# Fitting a minibinder to a Pseudomonas DUF192 protein

Let's begin with the surface our binder covers. On this DUF192 domain-containing protein from Pseudomonas, a strand and its neighbouring loops present a stretch of hydrophobic side chains, bordered by charged ones. Our 67-residue helical minibinder lays its first two helices across it.

The target: MALRFWYQACAALSLVTCQYVFALEPPPSERCALKFNNGASLTVPVARTSKEMRQGLMGRTDPTPGMLFVWSKPGIRGVWMKNTKAPLSAAWIDGRGEIQAVLDLNPLSTEKRSSFLPAIAILELPRGTFESIGVGTGSRVQGACLPRR

The starting binder: LDELEQFVRDMVRTYRRRGNLSPAEKQKFLRALRRFLDRFVDYAGLSPAERRRVARIYRAARAAVLA

Folding the sequences together gives this model.
Amino acid sequence: MALRFWYQACAALSLVTCQYVFALEPPPSERCALKFNNGASLTVPVARTSKEMRQGLMGRTDPTPGMLFVWSKPGIRGVWMKNTKAPLSAAWIDGRGEIQAVLDLNPLSTEKRSSFLPAIAILELPRGTFESIGVGTGSRVQGACLPRR
Amino acid sequence: LDELEQFVRDMVRTYRRRGNLSPAEKQKFLRALRRFLDRFVDYAGLSPAERRRVARIYRAARAAVLA
């Protein structure tokens, strides 16, 4: 009868194994609550690894709630819309938490759009979302996921 | 600088899509755009001639926002 309990544990391990196979191509599990200087707030998944960043919002028809790309150090950072069908806007965020620029991105474009100043993060939201929450170029953002440098 | 000019044009296009822009909102955007360009001038160590071109980029953007 101990073997039956191990089979149920193995069924749980099978779920873990399915999660492991799924983890080779998982959506990001980390979430970050962002707070903007106008009082708006937003919770988004966080991409940190190169694999997560390359995947981004690819293949999604509904990009809600968006995605935050975070690096450990400031640098010139780019985004592209390769294999990304959903209409998005991107905001480049500097090390002080200021949004440097917001651009609409062309769906499926292979053109890489890079910052002209060092950025610590890029926030991609469904097109129109920045407008609906009153956030744009010059806004400030805070969140525990953003490096303090 | 051709890439910077296109980037600024795209910033203005994105901003203007919002509609119903008050004079105060336009000035807030233009101040933020000016800050962005001033920081880029310093970051990139631009020559006097290049700074003059950035100034022209700003003036064109300002005209488009206020039009």

Every structure and binding effect here is computed, and none is measured. All substitutions are in the binder, and we compare each variant with the parent sequence, the best design up to that point.

## 1. Leu4, Arg17 and Arg39

We start with Leu4 to Val, Arg17 to Asp and Arg39 to Met. Leu4 touches the target's Phe116, while Arg17 forms salt bridges with its Asp104 and Glu131, and Arg39 with its Asp94 and Glu98.

For this variant, predicted binding strength shrinks sharply. No reliable pose emerges. Losing positive charge beside acidic patches is a plausible cause, though we cannot separate the substitutions.

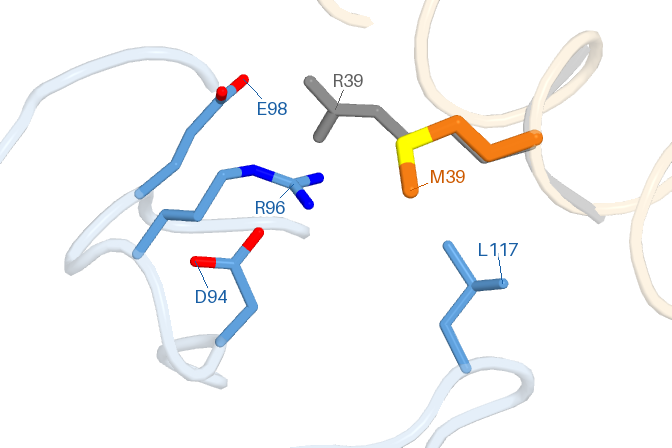
Arg39 to Met, overlaid on the parent pose near target Asp94, Arg96, Glu98 and Leu117, with the old side chain gray, the new one orange and target residues blue. The close-ups each come from a single predicted structure, whose polar contacts are dashed; the text follows the consensus of the predictions, so the two can differ.

## 2. Phe7, Arg18 and Arg35

Next come Phe7 to Tyr, Arg18 to His and Arg35 to Phe. Phe7 nestles among the target's Trp92, Ala101, Leu103 and Phe116. Arg18 touches target Glu131, and Arg35 pairs with target Glu98.

Under these substitutions, modelled binding is far worse. The binder's placement becomes uncertain. A hydroxyl may sit poorly in Phe7's greasy surroundings, but the other changes could contribute.

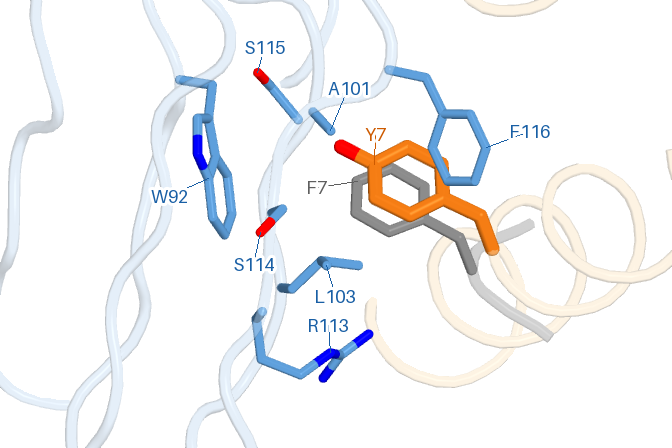
Phe7 to Tyr, with target Trp92, Ala101, Leu103 and Phe116.

## 3. Glu3

Now take Glu3 to Gln, where the first helix begins and rests against the target's Phe116.

Grafting this onto the parent sequence leaves its predicted grip about the same. Gln keeps the contact, suggesting that the negative charge matters little.

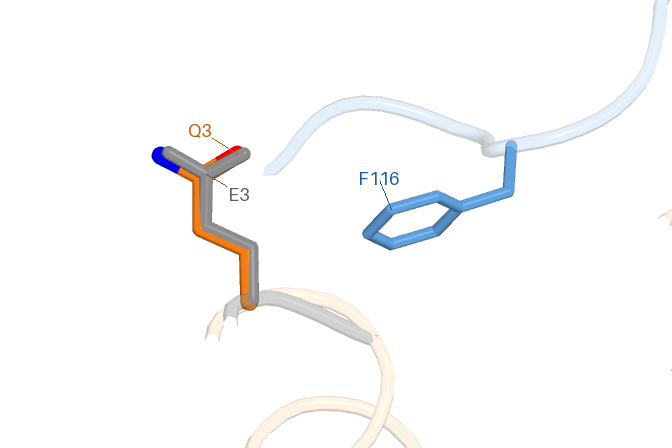
Glu3 to Gln, beside target Phe116.

## 4. Phe7, Asp10 and Phe40

Here we combine Phe7 to Met, Asp10 to Asn and Phe40 to Tyr. Both phenylalanines touch the target's Phe116, and Asp10 forms a salt bridge with its Arg113.

I'd call this a heavy loser for predicted binding. There is no trustworthy pose to inspect. Met lacks Phe7's flat ring and Asn lacks Asp10's charge, and either loss could matter.

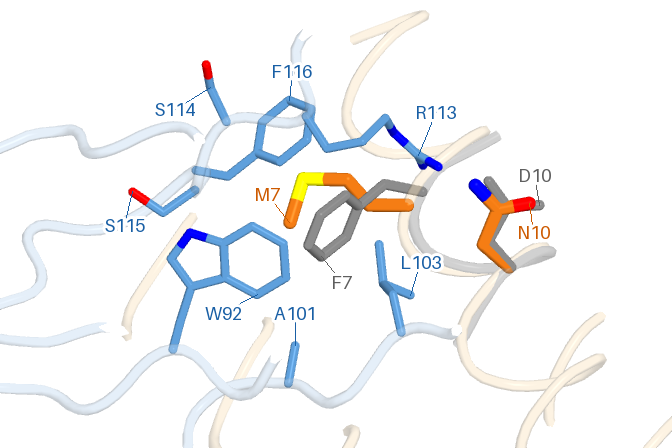
Phe7 to Met and Asp10 to Asn, overlaid on the parent pose near target Trp92, Leu103, Arg113 and Phe116.

## 5. Met11, Arg18 and Ala32

This variant carries Met11 to Tyr, Arg18 to His and Ala32 to Leu. The old residues touch the target's Ala101 and Leu103, its Glu131 and its Thr137, respectively.

Computed binding strength shrinks. Tyr11 gains a hydrogen bond to target Thr137, and His18 one to Glu131. Elsewhere, though, the binder's Thr14 loses Val102, Phe29 loses Thr137 and Arg39 loses Asp94. The bulkier Tyr11 and Leu32 may be nudging the helices out of place.

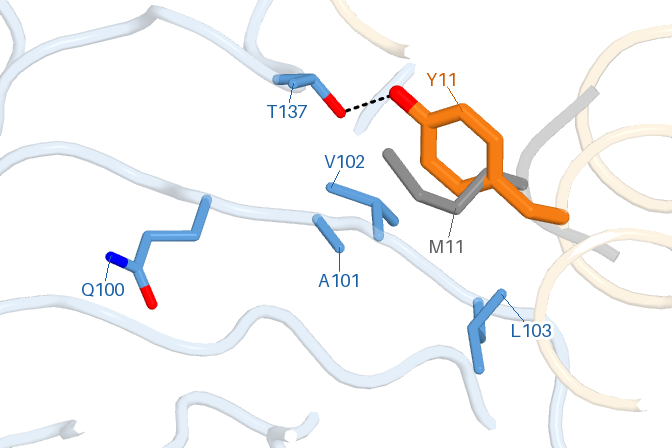
Met11 to Tyr, with target Ala101, Leu103 and Thr137.

## 6. Met11, Thr14 and Arg17

Consider Met11 to Asp, Thr14 to Tyr and Arg17 to Gln. Met11 and Thr14 lie along the target's strand, where Thr14 hydrogen-bonds to the backbone of Asp104. Arg17 pairs with that residue's side chain.

With this trio, predicted binding is much worse. No dependable pose is found. Charge on a hydrophobic patch, crowding at the strand and lost salt bridges are all possible causes.

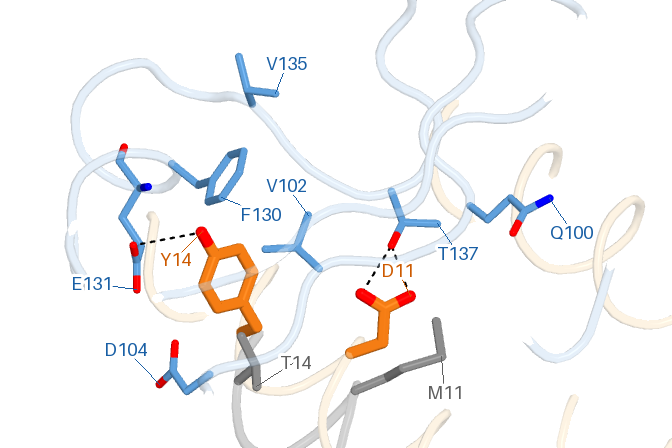
Thr14 to Tyr and Met11 to Asp, with target Val102, Asp104, Glu131 and Thr137.

## 7. Tyr15

Tyr15 to Phe removes a hydroxyl from a first-helix residue with no lasting target contact.

Adding it improves the modelled grip, so this becomes the parent sequence. Phe15 also stays clear of the target, and the contacts don't explain the gain. Perhaps the binder's own packing benefits.

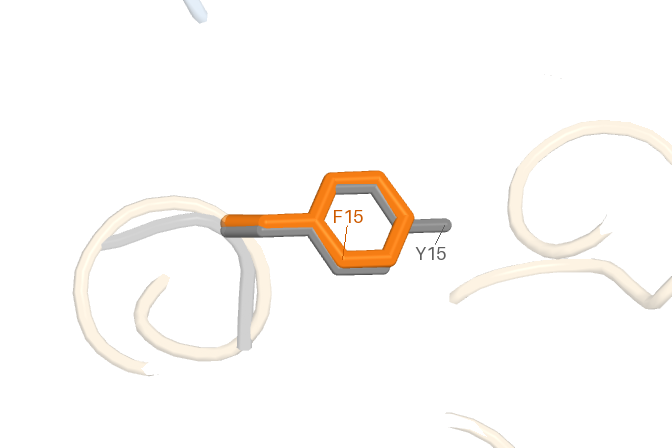
Tyr15 to Phe, with no target residue near enough to draw.

## 8. Leu4

Leu4 to Asp changes a side chain that lies against the target's Phe116.

I'd call it a clear loser, with a large predicted drop. The model cannot settle on a pose. A carboxylate is costly to strip of water and probably makes a poor neighbour for that ring.

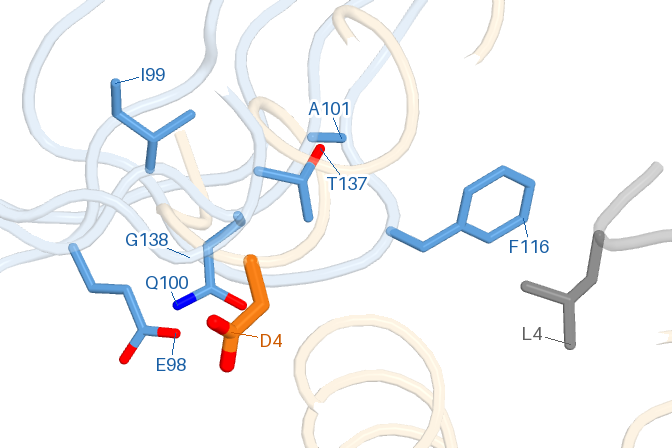
Leu4 to Asp, overlaid on the parent pose, with target Gln100, Ala101 and Phe116.

## 9. Glu3

We return to Glu3, still beside the target's Phe116, with Glu3 to Pro.

For this variant, predicted binding strength grows, and we keep it. Pro3 holds the Phe116 contact, and the binder's Lys28 gains a hydrogen bond to target Ser139. Proline is comfortable in a helix's first turn and may steady this end.

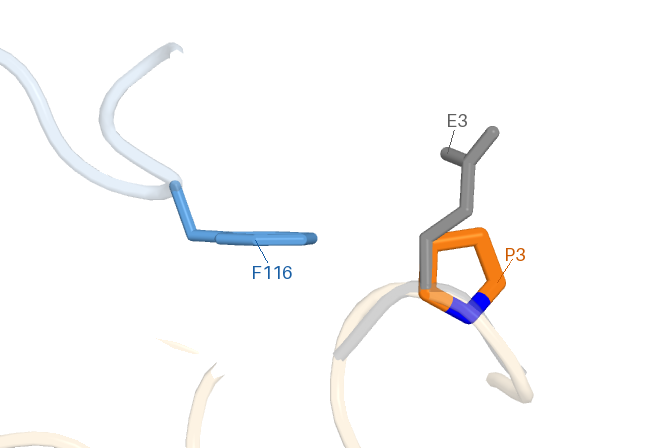
Glu3 to Pro, beside target Phe116.

## 10. Arg18, Phe40 and Arg53

Now we make Arg18 to Lys, Phe40 to Tyr and Arg53 to Glu. Arg18 touches the target's Glu131 and Phe40 its Phe116, while Arg53, in the third helix, has no regular partner on the target.

Under these substitutions, computed binding is better, and all three join the parent sequence. The contacts are unchanged, so they neither explain the gain nor assign credit. Tyr40 is tolerated here, which shifts suspicion in variant 4 toward positions 7 and 10.

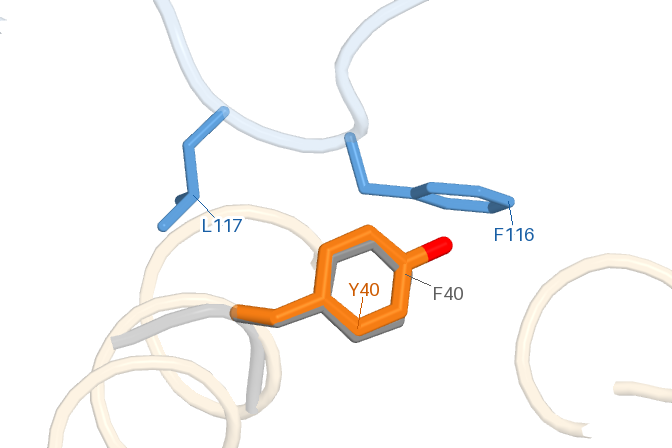
Phe40 to Tyr, with target Phe116 and Leu117.

## 11. Asp10

Asp10 to Glu lengthens the binder's partner for the target's Arg113 by one carbon.

Putting it into the parent sequence greatly loosens the predicted grip. Yet the salt bridge survives, so the contacts offer no explanation. The shorter side chain may hold the charge in a better position.

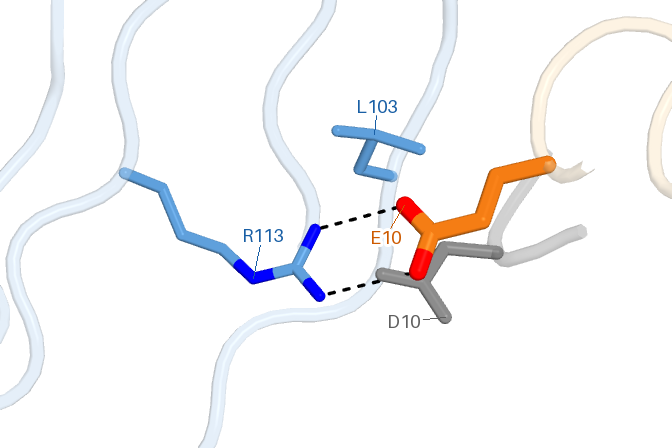
Asp10 to Glu, with target Leu103 and Arg113.

## 12. Phe36

Phe36 to Leu alters a second-helix residue touching the target's Gln100 and Leu117.

I'd call this neutral for modelled binding, and the parent sequence stands. Leu36 gives up Gln100 but keeps Leu117, so a smaller hydrophobe seems sufficient.

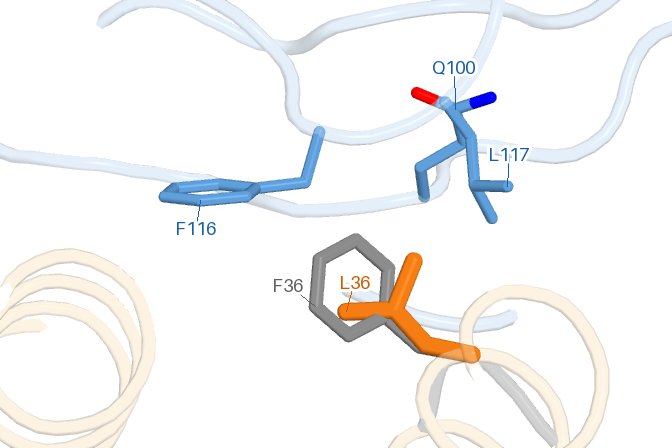
Phe36 to Leu, with target Gln100, Phe116 and Leu117.

## 13. Met11, Arg17 and Tyr43

Next are Met11 to Arg, Arg17 to His and Tyr43 to Leu. Met11 covers the target's Ala101 and Leu103, Arg17 bridges its Asp104 and Glu131, and Tyr43 meets its Ile76, Leu117 and Pro118.

Predicted binding strength falls steeply. The pose is unresolved. As in variant 6, a hydrophobic site gains a charge while position 17 loses one, and either could be responsible.

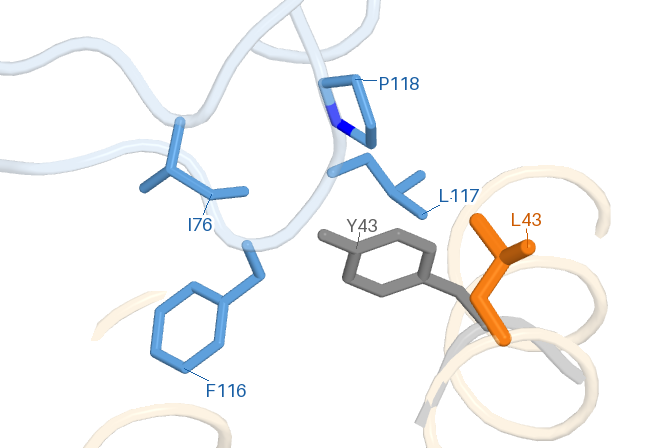
Tyr43 to Leu, overlaid on the parent pose near target Ile76, Leu117 and Pro118.

## 14. Leu4

Leu4 to Ile moves the branch point of a side chain touching the target's Phe116.

Under this substitution, expected binding is essentially unaffected, and we retain Leu. Ile4 still reaches Phe116. Together with the Asp result, this suggests that hydrophobicity matters more than exact shape.

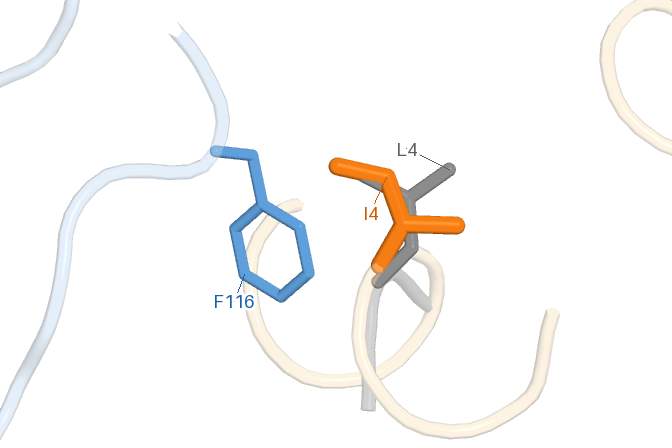
Leu4 to Ile, beside target Phe116.

## 15. Leu4, Phe7 and Phe36

We now combine Leu4 to Ile with Phe7 to Lys and Phe36 to Tyr. These positions cover the target's Phe116, along with its Ala101, Leu103, Gln100 and Leu117.

Together they loosen the computed grip drastically. The binder adopts a different pose, in which none of them holds a steady target contact. Ile4 is harmless alone, so I suspect the charged Lys7, without excluding Tyr36.

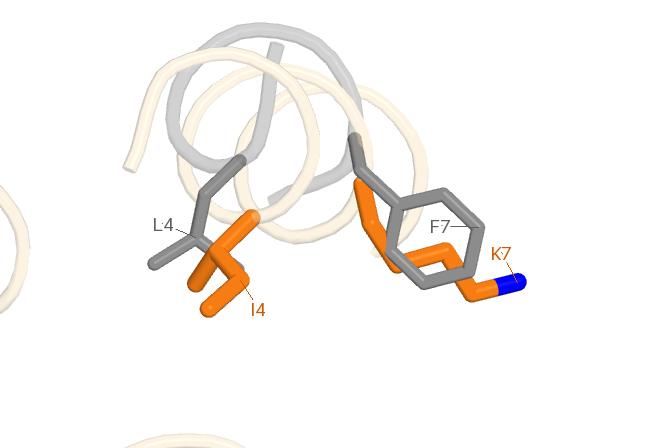
Phe7 to Lys and Leu4 to Ile, with the old binder overlaid on the new pose and no target residue near enough to draw.

## 16. Met11

Met11 to Val stands alone at the position covering the target's Ala101 and Leu103.

I'd call it a major loser for predicted binding. No convincing pose remains. Val is hydrophobic, but it is short and a poorer helix former, so Met's flexible reach may be what fits.

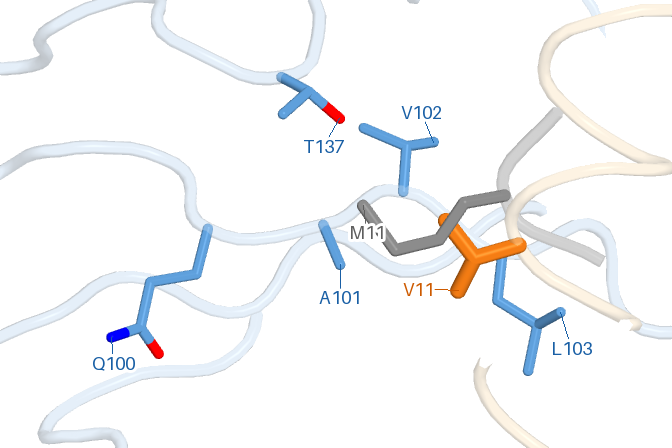
Met11 to Val, with target Ala101, Val102 and Leu103.

## 17. Arg35

Arg35 to Leu replaces a salt-bridge partner of the target's Glu98.

For this variant, modelled binding strength persists at about the same level, and Arg stays. Leu35 only grazes Glu98. The bridge appears dispensable, perhaps because the binder's Arg39 also engages that glutamate.

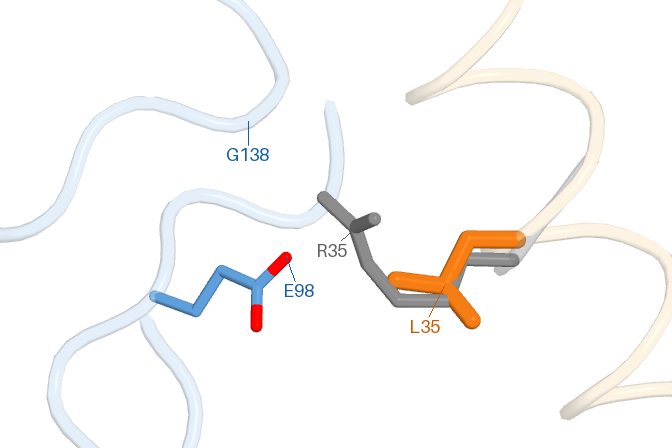
Arg35 to Leu, with target Glu98 and Gly138.

## 18. Tyr43

Tyr43 to Ile changes the residue lying on the target's Ile76, Leu117 and Pro118.

Under this substitution, predicted binding hardly moves, so we keep Tyr. Ile43 touches only Pro118, suggesting that the ring's wider coverage adds little.

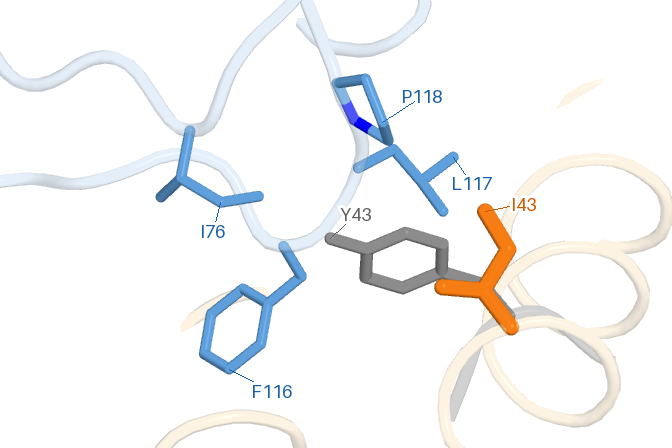
Tyr43 to Ile, with target Ile76, Leu117 and Pro118.

## What this target wants

The best design comes from variant 10 and carries Glu3 to Pro, Tyr15 to Phe, Arg18 to Lys, Phe40 to Tyr and Arg53 to Glu. Its interface is confidently modelled, and its predicted binding is far better than the starting binder's.

The final binder: LDPLEQFVRDMVRTFRRKGNLSPAEKQKFLRALRRFLDRYVDYAGLSPAERREVARIYRAARAAVLA

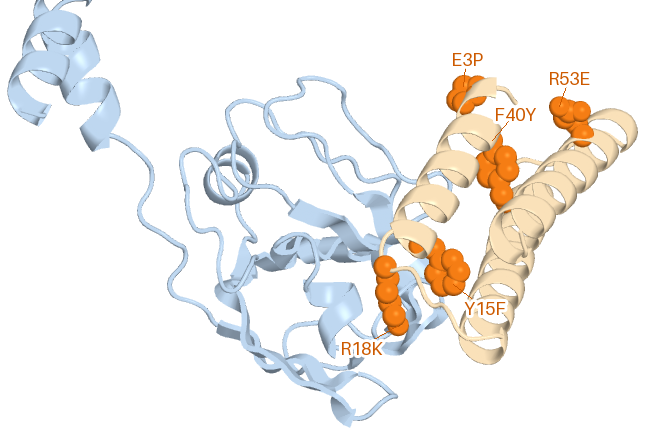
The final complex, with the target pale blue, the binder pale orange and the side chains that differ from the start as orange spheres.

The predictions favor a hydrophobic first-helix face over the target's Ala101, Leu103 and Phe116: Leu or Ile at binder position 4, Phe at 7 and Met at 11. They also favor Asp specifically at 10, facing target Arg113. Thr14 at the target's backbone, and Arg17 and Arg39 at its acidic patches, look worth keeping. However, they, like Phe7, are only ever changed alongside other residues.

Binder positions 35, 36 and 43 each accept an aliphatic replacement, and Pro3 and Phe15 bring predicted gains without new contacts of their own. The predictions argue against putting charge on the hydrophobic face, shortening Met11 or lengthening Asp10, even when the swap looks conservative.